Side-chain swaps in a minibinder against a DUF167 domain-containing protein

The target was a DUF167 domain-containing protein from Diaporthales.

Target sequence: MASHRVLQFVAGAKKKPPTVYLHCHVKPGASKVREGITALTDSTIEICVSAVPKDGESNKAVLAVLSEVLGVPKSDLQITRGAKSRDKVIALAGKAIQDGERECISRLLKRLDDAIGSNNS

Starting binder sequence: MLTAEQYSKINDALFDAFFGLNSLIREYGLYGDEPMDILESIEDAIEEVNAIEERLIEEEEANQ

Structure prediction before any mutation:
Amino acid sequence: MASHRVLQFVAGAKKKPPTVYLHCHVKPGASKVREGITALTDSTIEICVSAVPKDGESNKAVLAVLSEVLGVPKSDLQITRGAKSRDKVIALAGKAIQDGERECISRLLKRLDDAIGSNNS
Amino acid sequence: MLTAEQYSKINDALFDAFFGLNSLIREYGLYGDEPMDILESIEDAIEEVNAIEERLIEEEEANQ
């Protein structure tokens, strides 16, 4: 049924490189100490940011958190849905996902999960 | 004429189709040229709707 839909791998095609889509729910206005990945549900990555709920500020903070947690440059990340919404879809492409679907998804999920443990401990 | 919020809802529907088709391709191993071209066409439509939404938002801000 639904498994981990929070990360969806889309294989490369003639004109498009392979891409991983991250499904996120963003809670703005948190303290700076609380910025980060707070949970993984069946369908979303829960993210807290300290930026006010203003389009550019919240979006920048989300990309910064994901870049740091996943160990990828911000230029490899792009918001493709929900620029003005708390529910966002972010596309990740580039070197970070060239290892193939299984290895890429496993590594990304481990990094997200490790980030939760760091914040909750 | 549609609003930016209405185009956002259109994009929701396109993403549902995109991820739904991708799931079927993965489940049944449909990595042939035609299914992948269809998937790519949906992705192109998503990009087009995103551009329309962004333009309408910019026009609304410029007219404020």

All structures and outcomes here are computed predictions, with no measured affinities behind them.

Design 1. F19Y and E40W were made together. Binder F19, on helix 1, had packed against target Q8, Y21, H23 and V89, while E40, on helix 2, had touched target K15 and K16. The variant was predicted to be about as good a binder as the starting design. Y19 gave up target V89 but hydrogen-bonded to H23, and W40 lay against target V10 and K16 and bonded to the A11 backbone. These gains may have offset contacts lost elsewhere on helix 2.

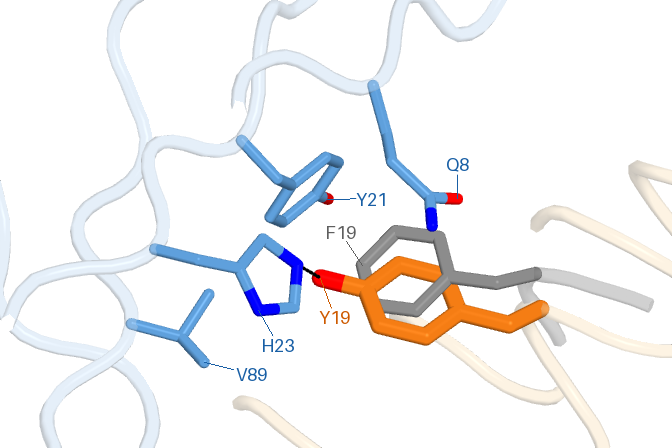
F19Y beside target Q8, Y21, H23 and V89, with the old side chain gray, the new one orange and target residues blue. Here and below, any dashes link polar atoms that lie close in one sampled model; the description keeps to bonds found in a majority of the models.

Design 2. E40D and D44G changed neighbouring acids on helix 2, both of which had contacted target K16, D44 through a salt bridge. Against the best design so far, modelled binding was about the same. G44 made no lasting contact and binder E47 also lost its bridge, but D40 now paired with target K16. One well-placed acid may have been enough for that lysine.

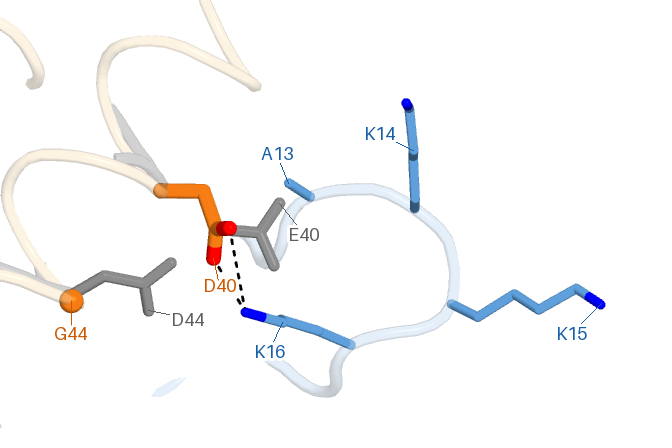
E40D and D44G beside target A13 to K16.

Design 3. S8E put an acid on helix 1 where serine had made no stable contact. On this prediction, the swap would leave binding essentially unchanged. E8 only grazed target G82 and S85, probably too lightly to matter.

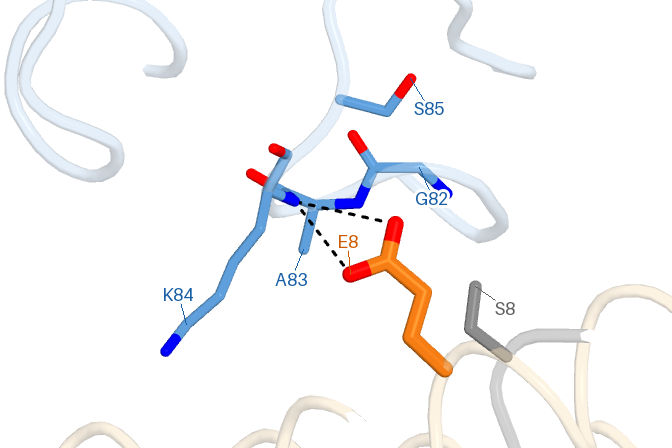
S8E beside target G82 to S85.

Design 4. F18L, R26V and E61Q were combined. Binder F18 had rested on target V10 and Y21, R26 had paired with target E101, and E61 had bridged to target K84 while lying near the like-charged D55. In the model, the variant engaged the target about as strongly as the best design so far did. L18 kept only target Y21, and both salt bridges disappeared. Either these contacts contributed little, or new ones from binder N11, D12 and F15 compensated.

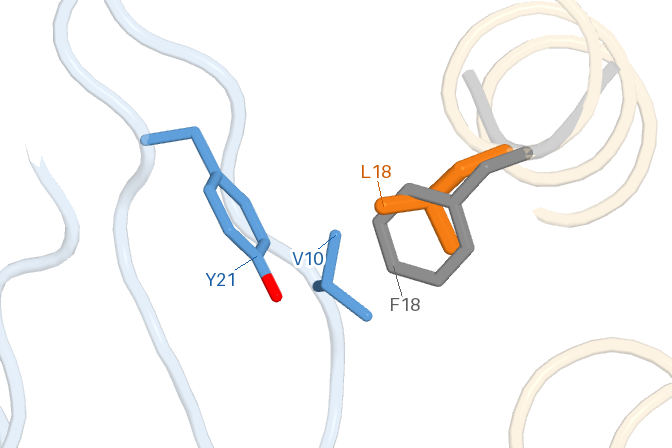
F18L beside target V10 and Y21.

Design 5. E40D was paired with I57F. Binder E40 had hydrogen-bonded to the backbone of target K15 and touched K16, and I57, late in helix 2, had leaned on target K84. With both swaps, the binder was expected to track the best design so far closely. D40 again bridged to target K16 as binder E47 let go, and F57 still lay against target K84. Similar contacts had apparently replaced the old ones.

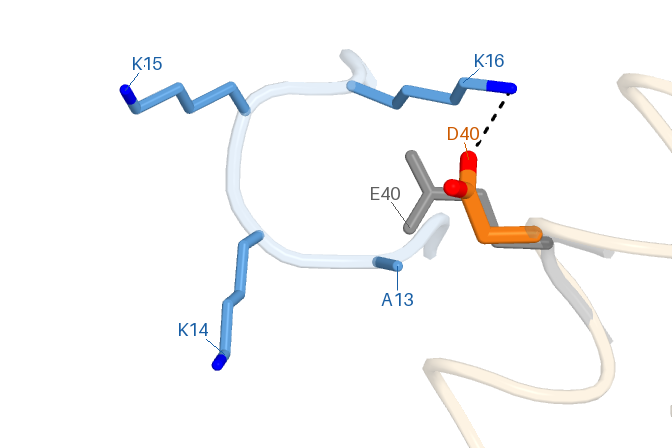
E40D beside target A13 to K16.

Design 6. F15R, E40Q and E43T were introduced together. Binder F15 had packed against target T80 and R81, E40 against target K15 and K16, and E43 against K16, with a hydrogen bond to target Y21. The computed binding call was a large loss. No reliable bound arrangement emerged, so new contacts could not be read. An arginine facing target R81 and the removal of acids near K16 were both plausible causes, but neither was isolated.

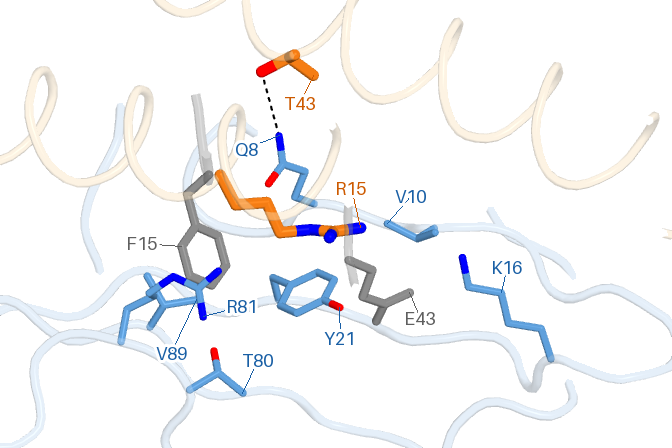
F15R and E43T among target residues including K16, Y21, T80 and R81.

Design 7. The swaps were Y28H, M36I and E43H. Binder Y28 had had no regular partner, M36 had touched target A11, and E43 had contacted target K16 and Y21. The variant was predicted to match the best design so far. H28 stayed out of contact, I36 shifted to target A13, and H43 reproduced the glutamate's contacts. Position 43 therefore seemed not to need a negative charge.

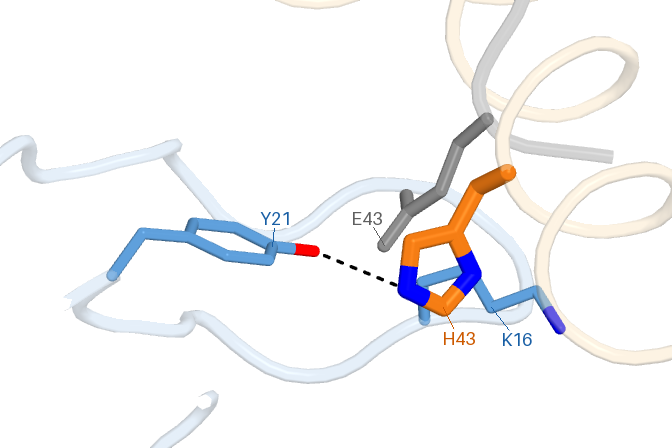
E43H beside target K16 and Y21.

Design 8. E40M alone replaced the binder acid that had lain along target K15 and K16. Modelled binding was level with the best design so far. M40 packed on target A13 and K16 without the backbone hydrogen bond, and binder E47 lost its salt bridge. Nonpolar contact with the loop, perhaps including the lysine's hydrocarbon stem, appeared an adequate substitute.

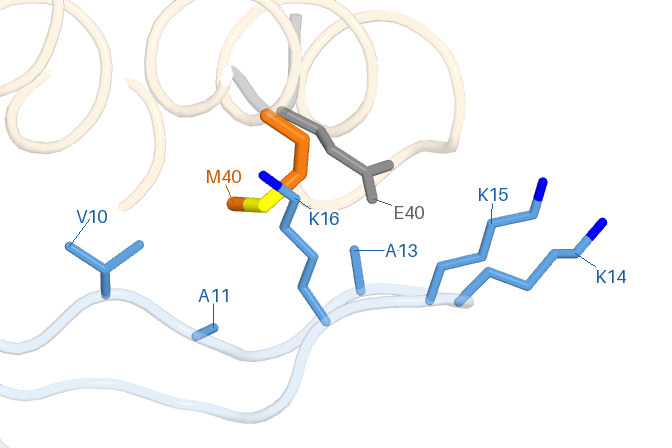
E40M beside target residues including A13, K15 and K16.

Design 9. E43R reversed the charge of the binder residue that had touched target K16 and hydrogen-bonded to Y21. On this prediction, the swap would make binding stronger, and the variant became the best design so far. R43 kept the same partners. Binder N11 gained a bond to the target T80 backbone, and binder D12 and F15 gained packing on target R81 and Y21, respectively. Those gains had also appeared in design 4 without benefit, so the contacts did not explain the improvement.

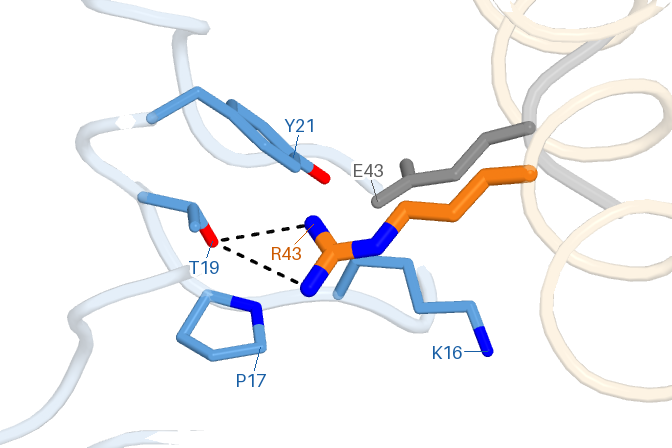
E43R beside target K16, P17, T19 and Y21.

Design 10. With R43 carried forward, F15D replaced the binder ring that had packed against target Y21, T80, R81 and V89. The variant was computed to engage the target less strongly than the best design so far did. D15 formed a salt bridge with target R81, but the ring's packing was gone. A charge pair probably could not make up for uncovering this partly nonpolar strand surface.

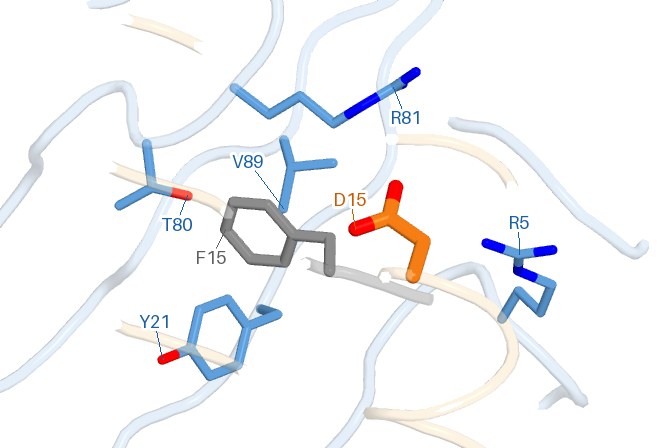
F15D beside target R5, Y21, T80, R81 and V89.

Design 11. S23Q lengthened a helix 1 residue that had held no lasting contact. With this swap, the binder was expected to perform much like the best design so far. Q23 merely brushed target A2, which suggested a position at the edge of the interface.

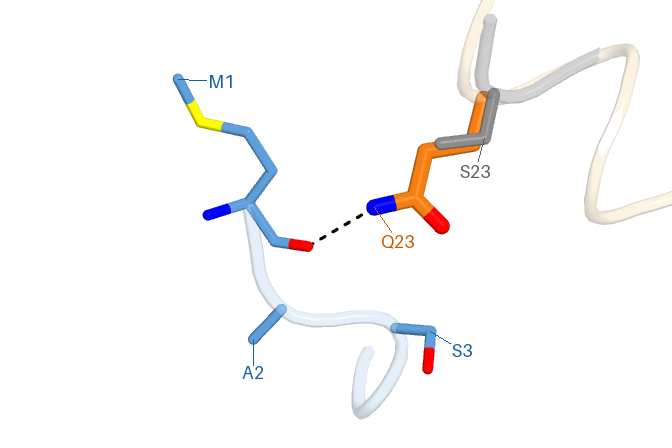
S23Q beside target M1, A2 and S3.

Design 12. D12N and N22H both altered helix 1. Binder D12 had formed a salt bridge with target R81, while N22 had bonded to the target F9 backbone and touched V10. The predicted binding call was no real change. N12 held target R81 through a hydrogen bond, and H22 kept the asparagine's contacts. Hydrogen bonding seemed sufficient at both sites.

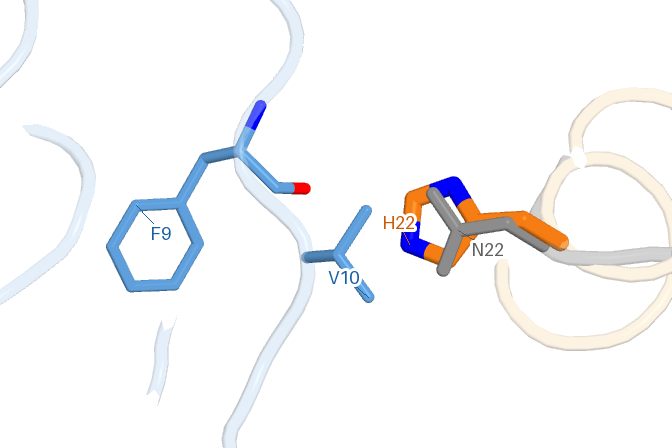
N22H beside target F9 and V10.

Design 13. D12E was combined with D33N. Binder D12 had paired with target R81, and D33, in the loop between the helices, had only skimmed target K14. The variant was modelled as about equal to the best design so far. E12 preserved the salt bridge and N33 had no consistent partner, so little of substance appeared to have changed.

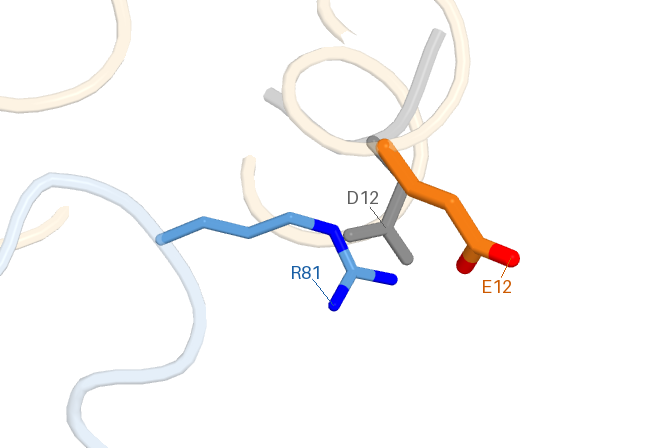
D12E beside target R81.

Design 14. E5D and S8E changed two residues early in helix 1, neither of which had been in sustained contact with the target. The variant was predicted to bind far more tightly than the best design so far and took its place. E8 packed on target G82 and hydrogen-bonded to the backbone of G82 and A83, while D5 lightly touched target K84. Binder N50 also gained hydrogen bonds to target T80. Anchoring the G82–K84 loop was a likely reason, since carboxylates suit exposed backbone NH groups. S8E alone had made no difference in design 3, however, so the gain apparently depended on D5, R43 or both.

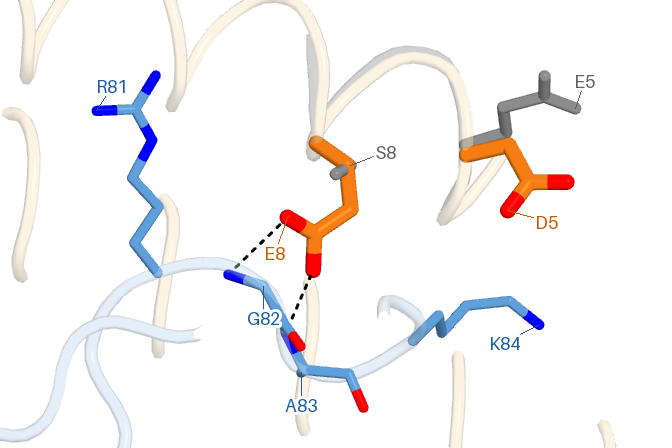
S8E and E5D beside target R81 to K84.

Design 15. F15M, D33E and E53Q were added to design 14. Binder F15 had packed on target Y21, T80 and R81, D33 had grazed target K14, and E53, on helix 2, had lacked a stable partner. On this prediction, the swaps would strengthen binding, and all three were carried forward. M15 lay on target T80, R81 and V89, E33 made no lasting contact, and Q53 brushed target A83 and K84. Binder E8 also reached the target K84 backbone. Flexible methionine may have fitted the strand surface well, but no swap could be credited individually.

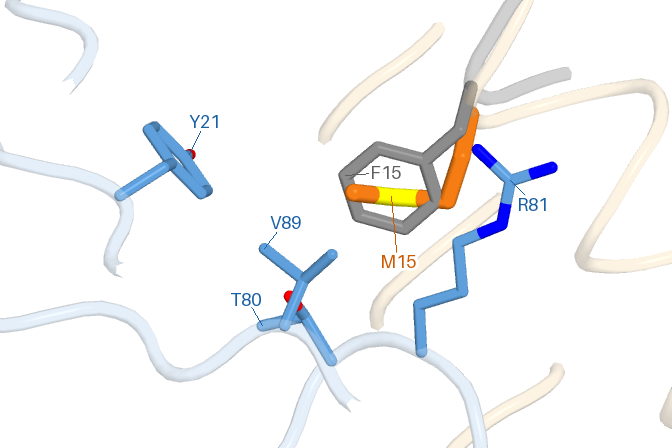
F15M beside target Y21, T80, R81 and V89.

Design 16. E40K reversed the charge of a binder residue that by now lay along target A13 to K16 and hydrogen-bonded to the backbone of K14, K15 and K16. The variant was computed to engage the target far less strongly than the best design so far did. The model could not place it with confidence. Because aspartate, methionine and tryptophan had been tolerated in earlier designs, repulsion from this lysine-rich loop was a likelier cause than loss of the acid alone.

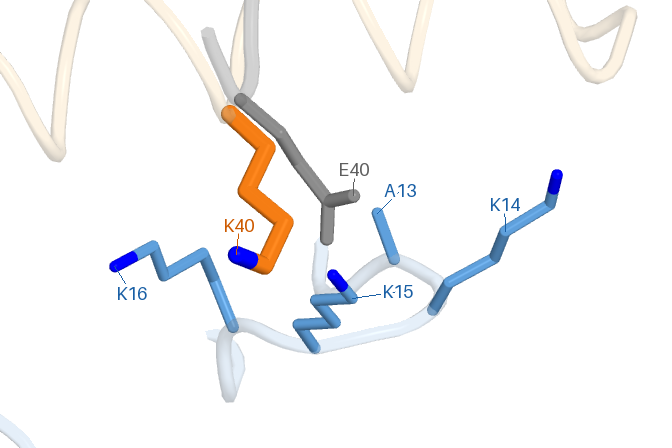
E40K laid onto the earlier design's pose, beside target A13 to K16.

Design 17. E8Q, M36R and N50H were made together. Binder E8 had gripped the target G82–K84 loop, M36 had rested on target A13, and N50 had packed on and bonded to target T80. With these swaps, the binder was expected to fall far short of the best design so far. Q8 kept only target K84, R36 scarcely reached target A11 and G12, and H50 moved to target I79. Binder D5, Y31 and E61 also lost contacts. Both target loops seemed less firmly held, though the swaps' separate effects were unresolved.

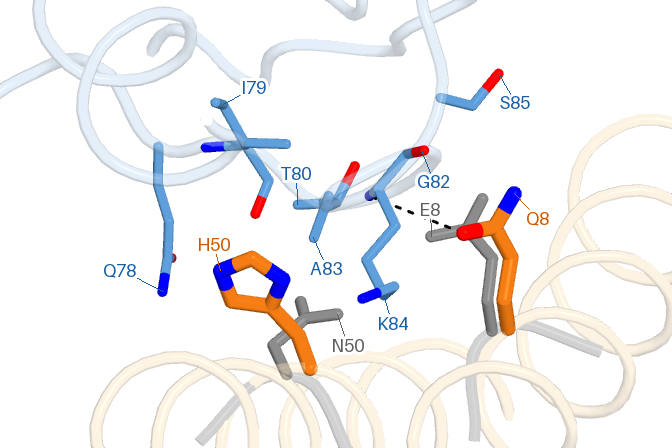
E8Q and N50H beside target Q78 to T80 and G82 to S85.

Design 15 was the best overall. It carried E5D, S8E, F15M, D33E, E43R and E53Q, had a confidently modelled interface, and was predicted to bind far better than the starting design.

Final binder sequence: MLTADQYEKINDALMDAFFGLNSLIREYGLYGEEPMDILESIRDAIEEVNAIQERLIEEEEANQ

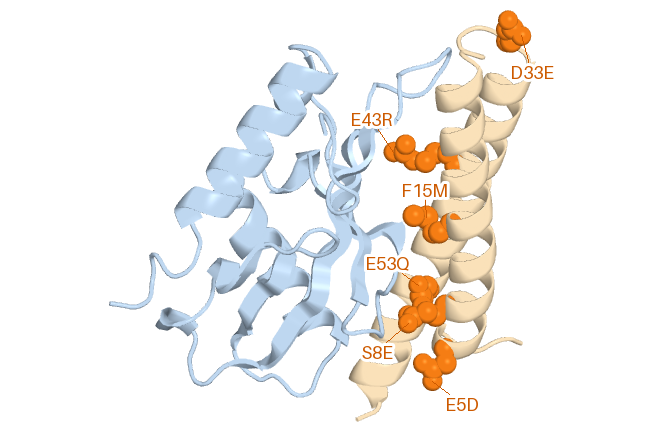
The final complex, with the target pale blue, the binder pale orange and side chains that differ from the start as orange spheres.

The predictions favored a binder with nonpolar packing on the target's strands and acids facing its lysine-bearing loops. On the strands, they favored methionine or phenylalanine at binder position 15, against target T80 and R81. Hydrophobic or aromatic residues at binder 18 and 19 covered the surface around target Y21, and hydrogen-bonding side chains at binder 11, 22 and 50 met the backbone of target T80 and F9. Binder 12 accepted an acid or an amide opposite target R81.

At the target's G82–K84 loop, the predictions favored binder D5 and E8 together, in a design that also carried R43. At the K14–K16 loop, binder 40 suited an acid or, in early designs, a nonpolar residue, with binder D37, D44 and E47 supplying salt bridges. Arginine was preferred at binder 43, beside target Y21, so positive charge was not unwelcome everywhere. The predictions argued against lysine at binder 40 and aspartate at 15, and against the combinations F15R with E40Q and E43T, and E8Q with M36R and N50H.